# Exploring a minibinder for HrpB4

The target is HrpB4, a bacterial type III secretion protein from Paraburkholderia.

Target sequence: MPRFATLPRPACAKVLRVTAAFARARSLRKVVSAAAHEKFARSIAPRVLCAVQRDRRGEHDDTDFGAALNVFDRADMTAAGLCLALHTIGDPNLRVLVQLRLPRTLARRAAHFTVGDMSARAARDLLDTAYTLAGGEPC

Starting binder: MDDNEDYYTAEEVEEILEEKAKSGKLKFPSSSSGEAALSRLIREALRLLGLVTAEEEERRRRR

Folding the sequences together gives this model.
């Protein structure tokens, strides 16, 4: 069982949202409107959003999941994070269990996103970074 | 917070795992019978998810 999946359900979902945010860090740094910035700060907390926007480690693994940032809501962030997390898991039993820990509609929403050419290792690095940053903070 | 998220019930988890086992979507050890292995997976899944079925909850109340 992956480390993030053993957290309480809200914290698990937050780690997934932060994972997706790191994958879009380049795009998030370009957010200039206060309303858009506040939207993302509500989804992953202001401290975490600031850390994501300053992070340059994943800039080369840029992905937009096939979705425009301005329509990328809280549920989209969680589903995109799940898409990345599933990209790191090969065991079919673990893939099912992770999805069953999350809201029932999340797997269906995740099917609409793509990780592009991101490697499983790159996705794992983002997930581990998100876990370290947000794994102890359920909000 | 997403306090009203629509999470799976214990009964739904059992049903989903049974369906995935029937369709060959789950991996089981070759040394185990299919029904016994599925029962263990369901028990472990419910434990990991922190869920109890209505039947199990009623049984616990009778103790």
């Amino acid at each position: 069982m992956p480390r993030f999946a053993t957290l309480p359900r809200p914290a698990c979902a937050k780690v997934l949202r932060v994972t997706a945010a790191f994958a879009r860090a380049r795009s998030l740094r370009k957010v200039v409107s206060a309303a858009a910035h506040e939207k993302f700060a509500r989804s992953i907390a202001p401290r975490v959003l600031c850390a994501v926007q300053r992070d340059r480690r994943g800039e080369h693994d840029d992905t937009d999941f096939g979705a425009a940032l301005n329509v990328f809501d809280r549920a989209d962030m969680t589903a995109a994070g799940l898409c990345l997390a599933l990209h790191t898991i090969g065991d079919p039993n673990l893939r099912v269990l992770v999805q069953l820990r999350l809201p029932r509609t999340l797997a269906r929403r995740a099917a609409h996103f793509t990780v592009g050419d991101m490697s499983a290792r790159a996705a794992r690095d983002l997930l581990d970074t998100a876990y370290t940053l947000a794994g102890g903070e359920p909000c | 917070m997403d306090d009203n998220e629509d999470y799976y019930t214990a009964e739904e988890v059992e049903e989903i795992l049974e369906e995935k086992a029937k369709s060959g979507k789950l991996k089981f050890p070759s040394s185990s019978s299919g029904e016994a292995a599925l029962s263990r997976l369901i028990r472990e899944a419910l434990r990991l998810l922190g869920l109890v079925t209505a039947e199990e909850e009623e049984r616990r109340r009778r103790r």

All structures and binding effects here are computed, not measured.

## Step 1: What do Y8D and K27E do to the binder?

Result: The pair is predicted to be harmful. In the binder's opening loop, Tyr8 rests against target Leu100 and Arg104 and hydrogen-bonds to the latter's backbone. Asp8 offers only a salt bridge to Arg104, probably a poor trade for the ring. Glu27 retains Lys27's contacts with target Pro92 and Asn93.

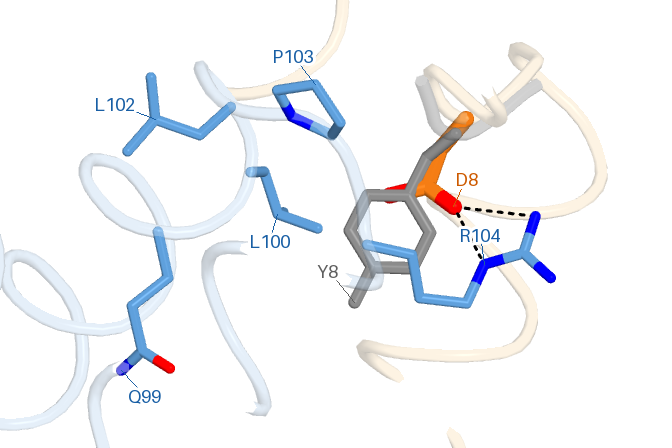
Y8D near target Leu100 and Arg104, with the old side chain gray, the new one orange and target residues blue. Dashes in these pictures mark polar contacts in a single prediction; some don't hold up in repeat predictions, and the text doesn't count them.

## Step 2: How do D6Y and A45Y fare?

Result: This variant ranks far worse, with no reliable binding pose. Loop residue Asp6 loses the charge that paired with target Arg104. Ala45, in helix 2, only grazes target Leu97, and tyrosine may not fit there. Either swap could be responsible.

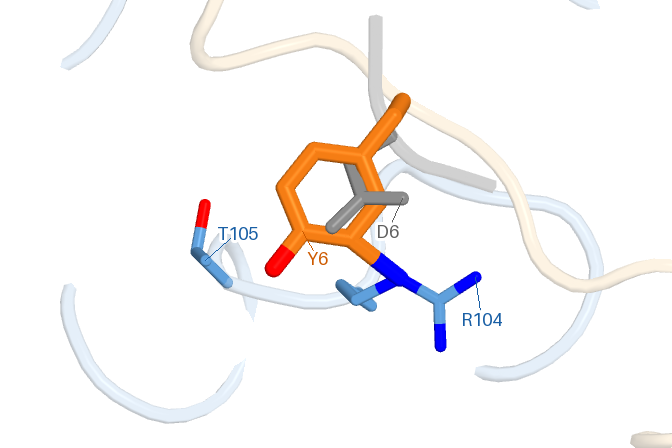
D6Y beside target Arg104 and Thr105.

## Step 3: What about D2S with K20P?

Result: They are expected to hurt, and the model cannot place the binder confidently. Serine cannot reproduce Asp2's salt bridge to target Arg74. Lys20 lies against target Val96 from helix 1, which proline could distort.

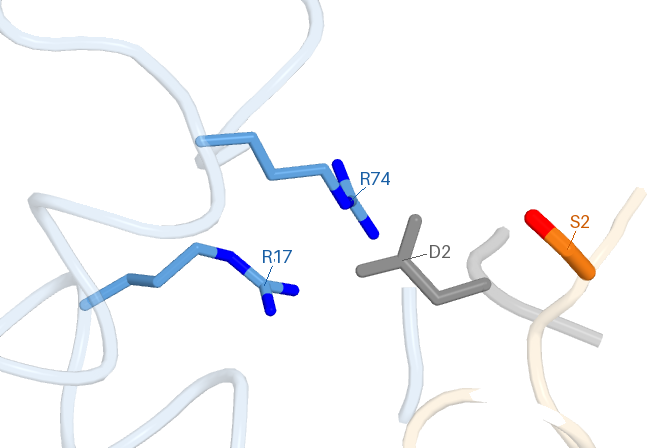
D2S, overlaid on the earlier pose, near target Arg17 and Arg74.

## Step 4: What happens with E5I and D6Y?

Result: The swaps are predicted to be harmless. Ile5 gives up Glu5's contact with target Pro103. Tyr6 loses the salt bridge but still leans on target Arg104, backbone bonded to backbone. That tolerance casts suspicion on A45Y in step 2.

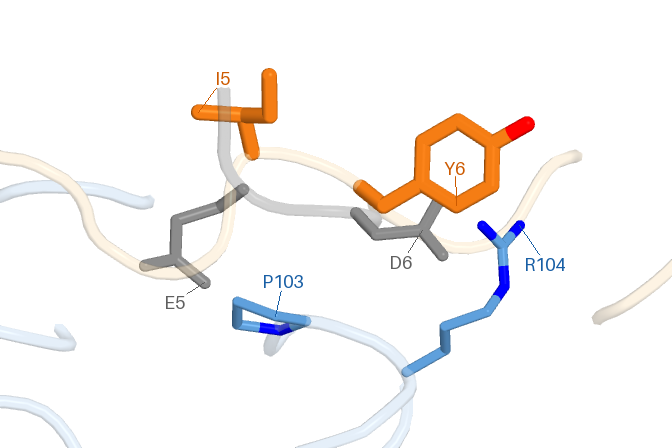
D6Y and E5I beside target Pro103 and Arg104.

## Step 5: How do L49E and L51F compare?

Result: The design ranks about the same. In helix 2, Leu49 touches target Leu100 and Arg101, whereas Glu49 forms salt bridges with target Arg9 and Arg101. Charge pairing may offset the lost hydrophobic contact. Loop residue Leu51 only brushed Arg9, and Phe51 finds no lasting partner.

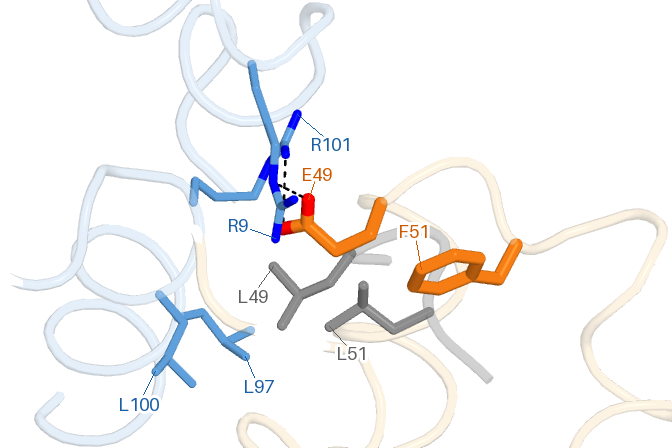
L49E and L51F near target Arg9, Leu100 and Arg101.

## Step 6: What comes of D6S, Y7F and L49M?

Result: Predicted binding hardly changes. Ser6 keeps the backbone pairing with target Arg104, which needs no particular side chain. Phe7 loses Tyr7's contact with target Arg101 but still covers Arg9, Leu102 and Pro103. Met49 packs much like leucine and adds a backbone hydrogen bond to Arg9.

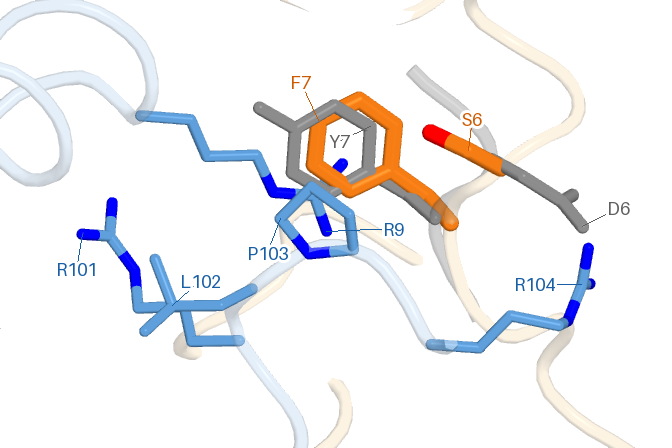
Y7F and D6S among target Arg9, Pro103 and Arg104.

## Step 7: What do K27R and L49N bring?

Result: This design is a better predicted binder and becomes the current lead. Arg27 preserves the loop's contacts with target Pro92 and Asn93. Asn49 leaves target Leu100, stays against Arg101 and hydrogen-bonds to Arg9. A small polar group plausibly suits these arginines, though neither swap is tested alone.

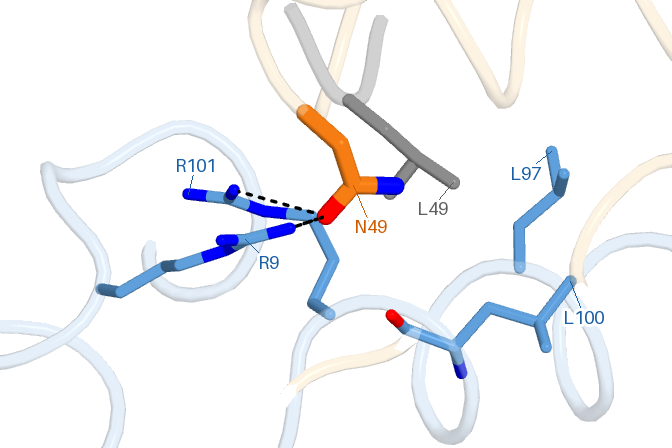
L49N near target Arg9, Leu100 and Arg101.

## Step 8: How does the binder take L26Y and F28M?

Result: It is predicted to bind far worse, and no dependable pose emerges. In the loop after helix 1, Leu26 sits against target Asn93 and Val96, where tyrosine may be too bulky. Phe28 scarcely reaches Asn93 but might support the loop's shape.

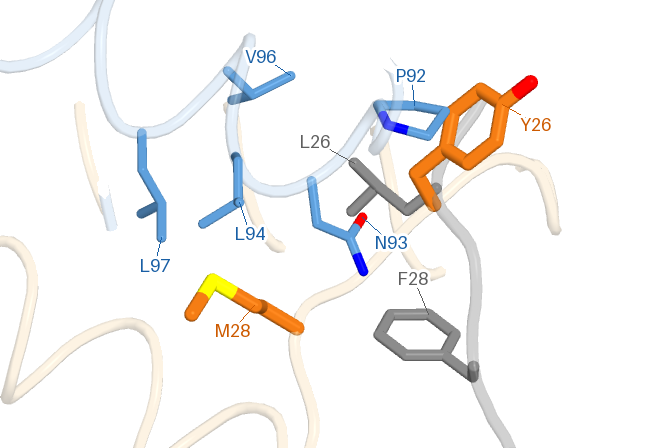
L26Y and F28M near target Asn93 and Val96.

## Step 9: What about L26A, R27Q and L48V?

Result: The trio ranks far worse, leaving the pose uncertain. Alanine removes most of Leu26's hydrophobic surface, and glutamine removes Arg27's charge. Valine shortens Leu48, which meets target Met1 and Arg101 from helix 2. Position 26 figures in both this setback and the previous one, hinting that leucine's size matters.

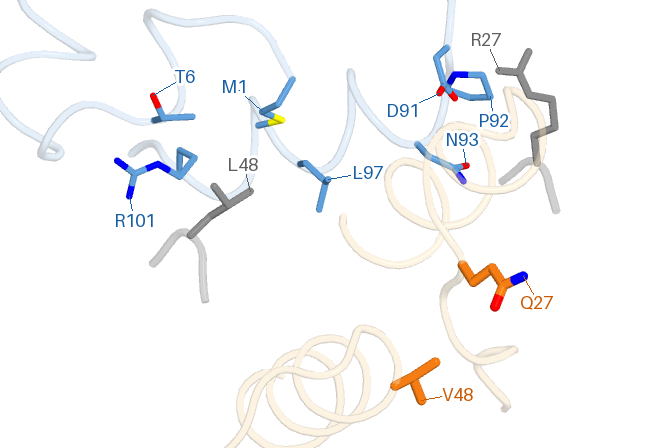
R27Q and L48V, overlaid on the earlier pose, near target Met1, Pro92, Asn93 and Arg101.

## Step 10: Where do Y7D and L48V lead?

Result: They give a poorer predicted binder. Asp7 forms a salt bridge with target Arg9 but abandons Leu102 and Pro103. Val48 touches target Arg101 but loses the backbone hydrogen bond there and the contact with Met1. Reduced packing at either site could explain the drop.

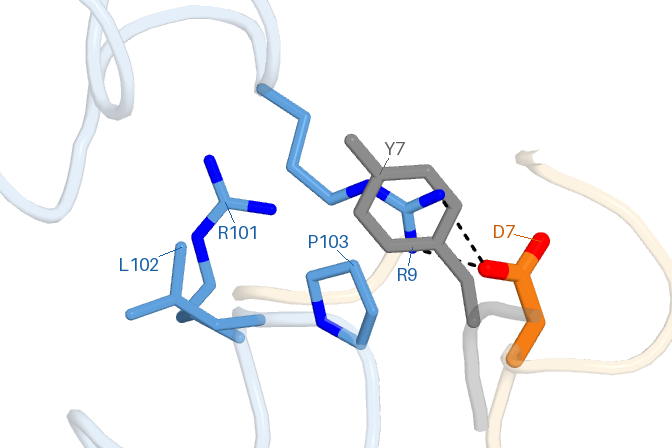
Y7D near target Arg9, Leu102 and Pro103.

## Step 11: What is the effect of D2S, Y7L and L48I?

Result: Together they are predicted to be harmless. Asp2 only skims target Arg74 in the current lead, so serine sacrifices little. Leu7 loses target Leu102 but still covers Arg9 and Pro103, suggesting a ring is optional. Ile48 keeps Leu48's contacts and also reaches target Leu97.

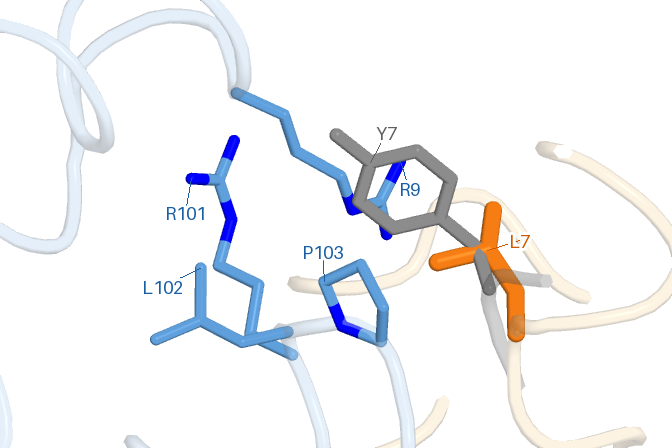
Y7L near target Arg9, Leu102 and Pro103.

## Step 12: How do E5M and N49Y perform?

Result: These swaps are expected to hurt. Neither Glu5 nor Met5 steadily touches the target. Tyr49 lies against target Arg9 but loses asparagine's hydrogen bond to it and the contact with Arg101, so the ring may fit poorly.

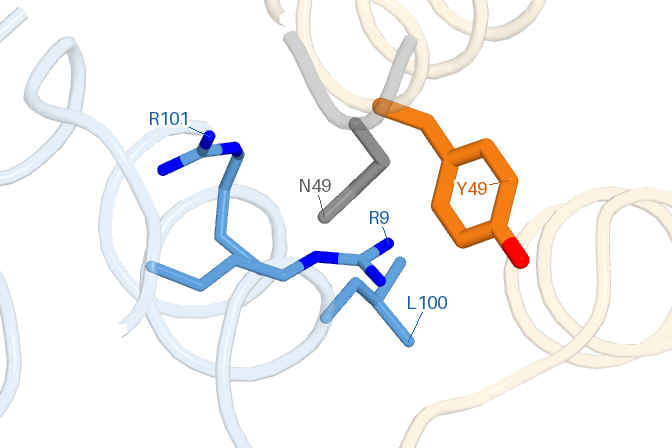
N49Y near target Arg9 and Arg101.

## Step 13: What do E5P, D6R and E44R change?

Result: The combination is predicted to be helpful, and all three swaps enter the current lead. Pro5 gains contact with target Pro103 and may stiffen the loop. Arg6 keeps the backbone pairing with target Arg104 despite forfeiting the salt bridge. In helix 2, Arg44 settles against target Leu97, which Glu44 hardly reached.

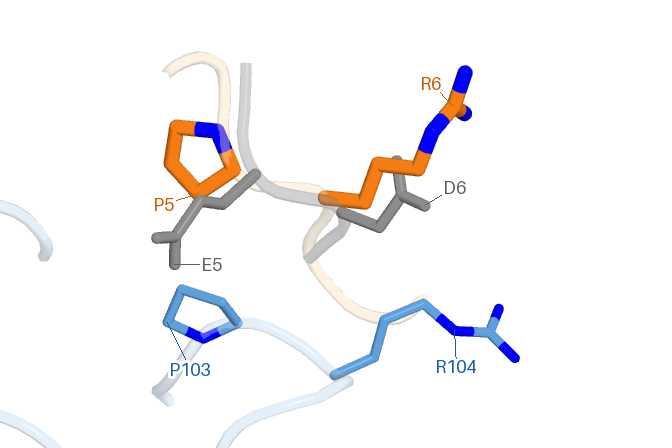
D6R and E5P beside target Pro103 and Arg104.

## Step 14: What follows from Y7Q and F28S?

Result: The variant ranks worse. Gln7 hydrogen-bonds to target Arg9 but lets go of Arg101, Leu102 and Pro103, while binder Arg6 detaches from target Arg104. As with Asp7, polar bonding seems not to replace hydrophobic coverage. Ser28 may also contribute, losing Phe28's faint touch on target Asn93.

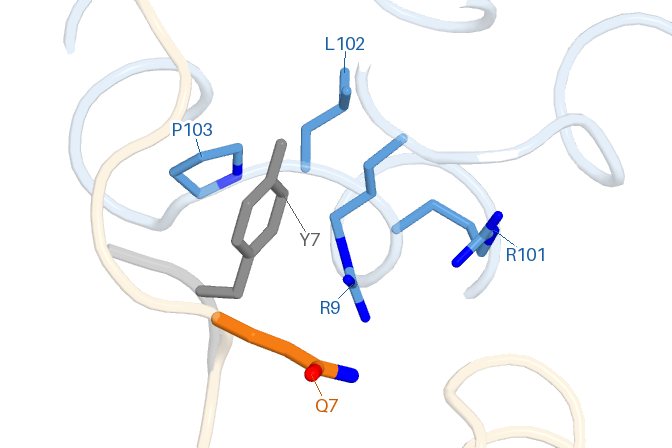
Y7Q near target Arg9, Arg101, Leu102 and Pro103.

## Step 15: How do Y8F, I16V and L48K play out?

Result: The design is predicted to bind far worse. Its pose shifts, and Lys48 loses Leu48's hold on target Met1, Leu97 and Arg101, perhaps repelled by that arginine. Phe8 keeps its packing but lacks the hydroxyl to bond with target Arg104's backbone. In helix 1, Val16 touches target Leu100 as Ile16 did.

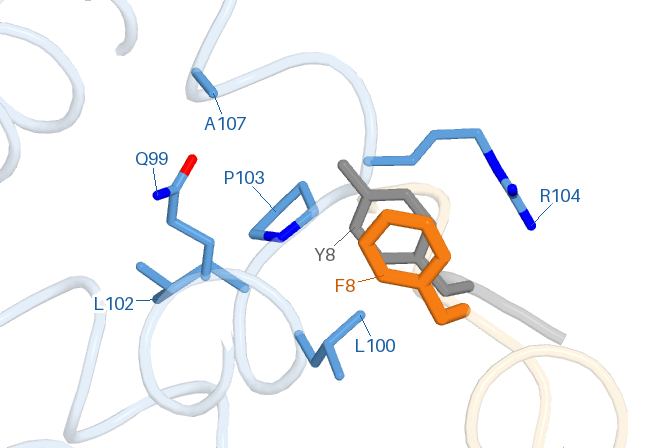
Y8F near target Leu100 and Arg104.

## Step 16: What happens with N49L and A54K?

Result: This is a much poorer predicted binder. Leu49 regains target Leu100 and bonds to Arg9 through its backbone, but lacks asparagine's polar side chain. Position 54, in helix 3, makes no steady target contact before or after. The contacts do not explain so large a drop.

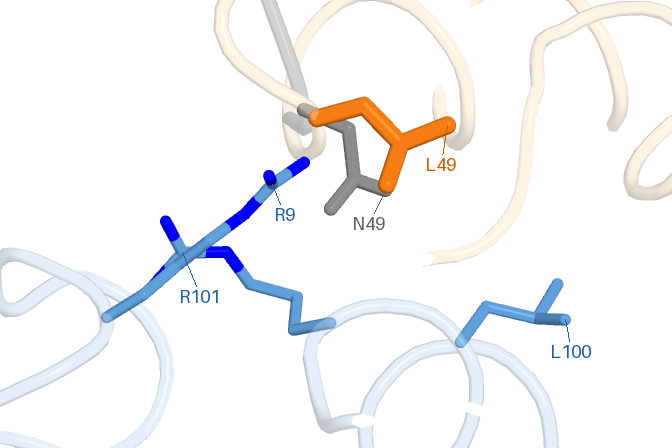
N49L near target Arg9, Leu100 and Arg101.

## Step 17: What do N4D and L17F do?

Result: The pair is expected to help, and both swaps are kept. In helix 1, Leu17 touches target Val96 and Leu100. Phe17 adds Leu97, plausibly covering this hydrophobic patch more fully. Loop position 4 stays clear of the target, although Asp4 could act indirectly.

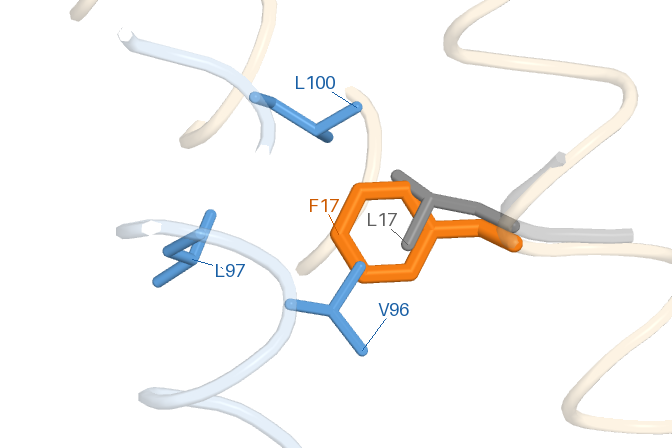
L17F against target Val96, Leu97 and Leu100.

## The final design

The best design comes from step 17 and carries N4D, E5P, D6R, L17F, K27R, E44R and L49N. It ranks far better than the start, with a confidently predicted interface.

Final binder: MDDDPRYYTAEEVEEIFEEKAKSGKLRFPSSSSGEAALSRLIRRALRLNGLVTAEEEERRRRR

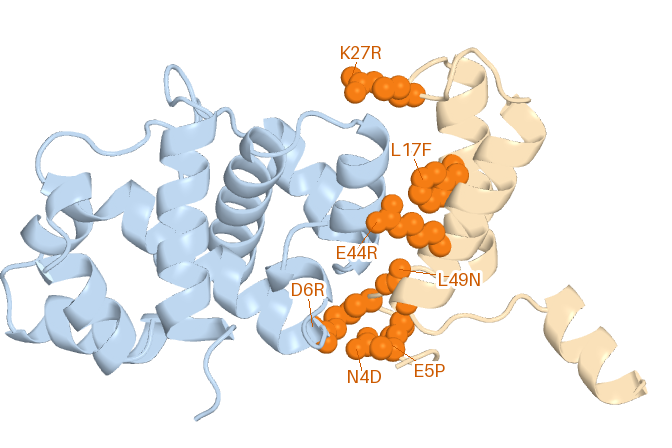
The final complex, with the target pale blue, the binder pale orange and side chains that differ from the start as orange spheres.

## What HrpB4 wants from a binder

Because the swaps came in groups, these preferences are inferences. The predictions favor hydrophobic coverage of target Val96, Leu97 and Leu100, centered on binder Phe17 and supported by Val13, Leu41 and Arg44. Nearby, they favor Leu26 and Arg27 against target Asn93 and Pro92.

Along target residues 101 to 104, they favor backbone hydrogen bonds, a sizeable hydrophobic side chain at binder position 7, and tyrosine at 8. Binder Glu12 supplies a salt bridge to target Arg104, while position 6 accepts varied side chains. Beside target Arg101, the favored residues are leucine or isoleucine at 48 and asparagine at 49.

The predictions argue against trading the rings at 7 and 8 for small polar groups, resizing Leu26, or placing proline at 20, tyrosine at 45 or 49, or valine or lysine at 48.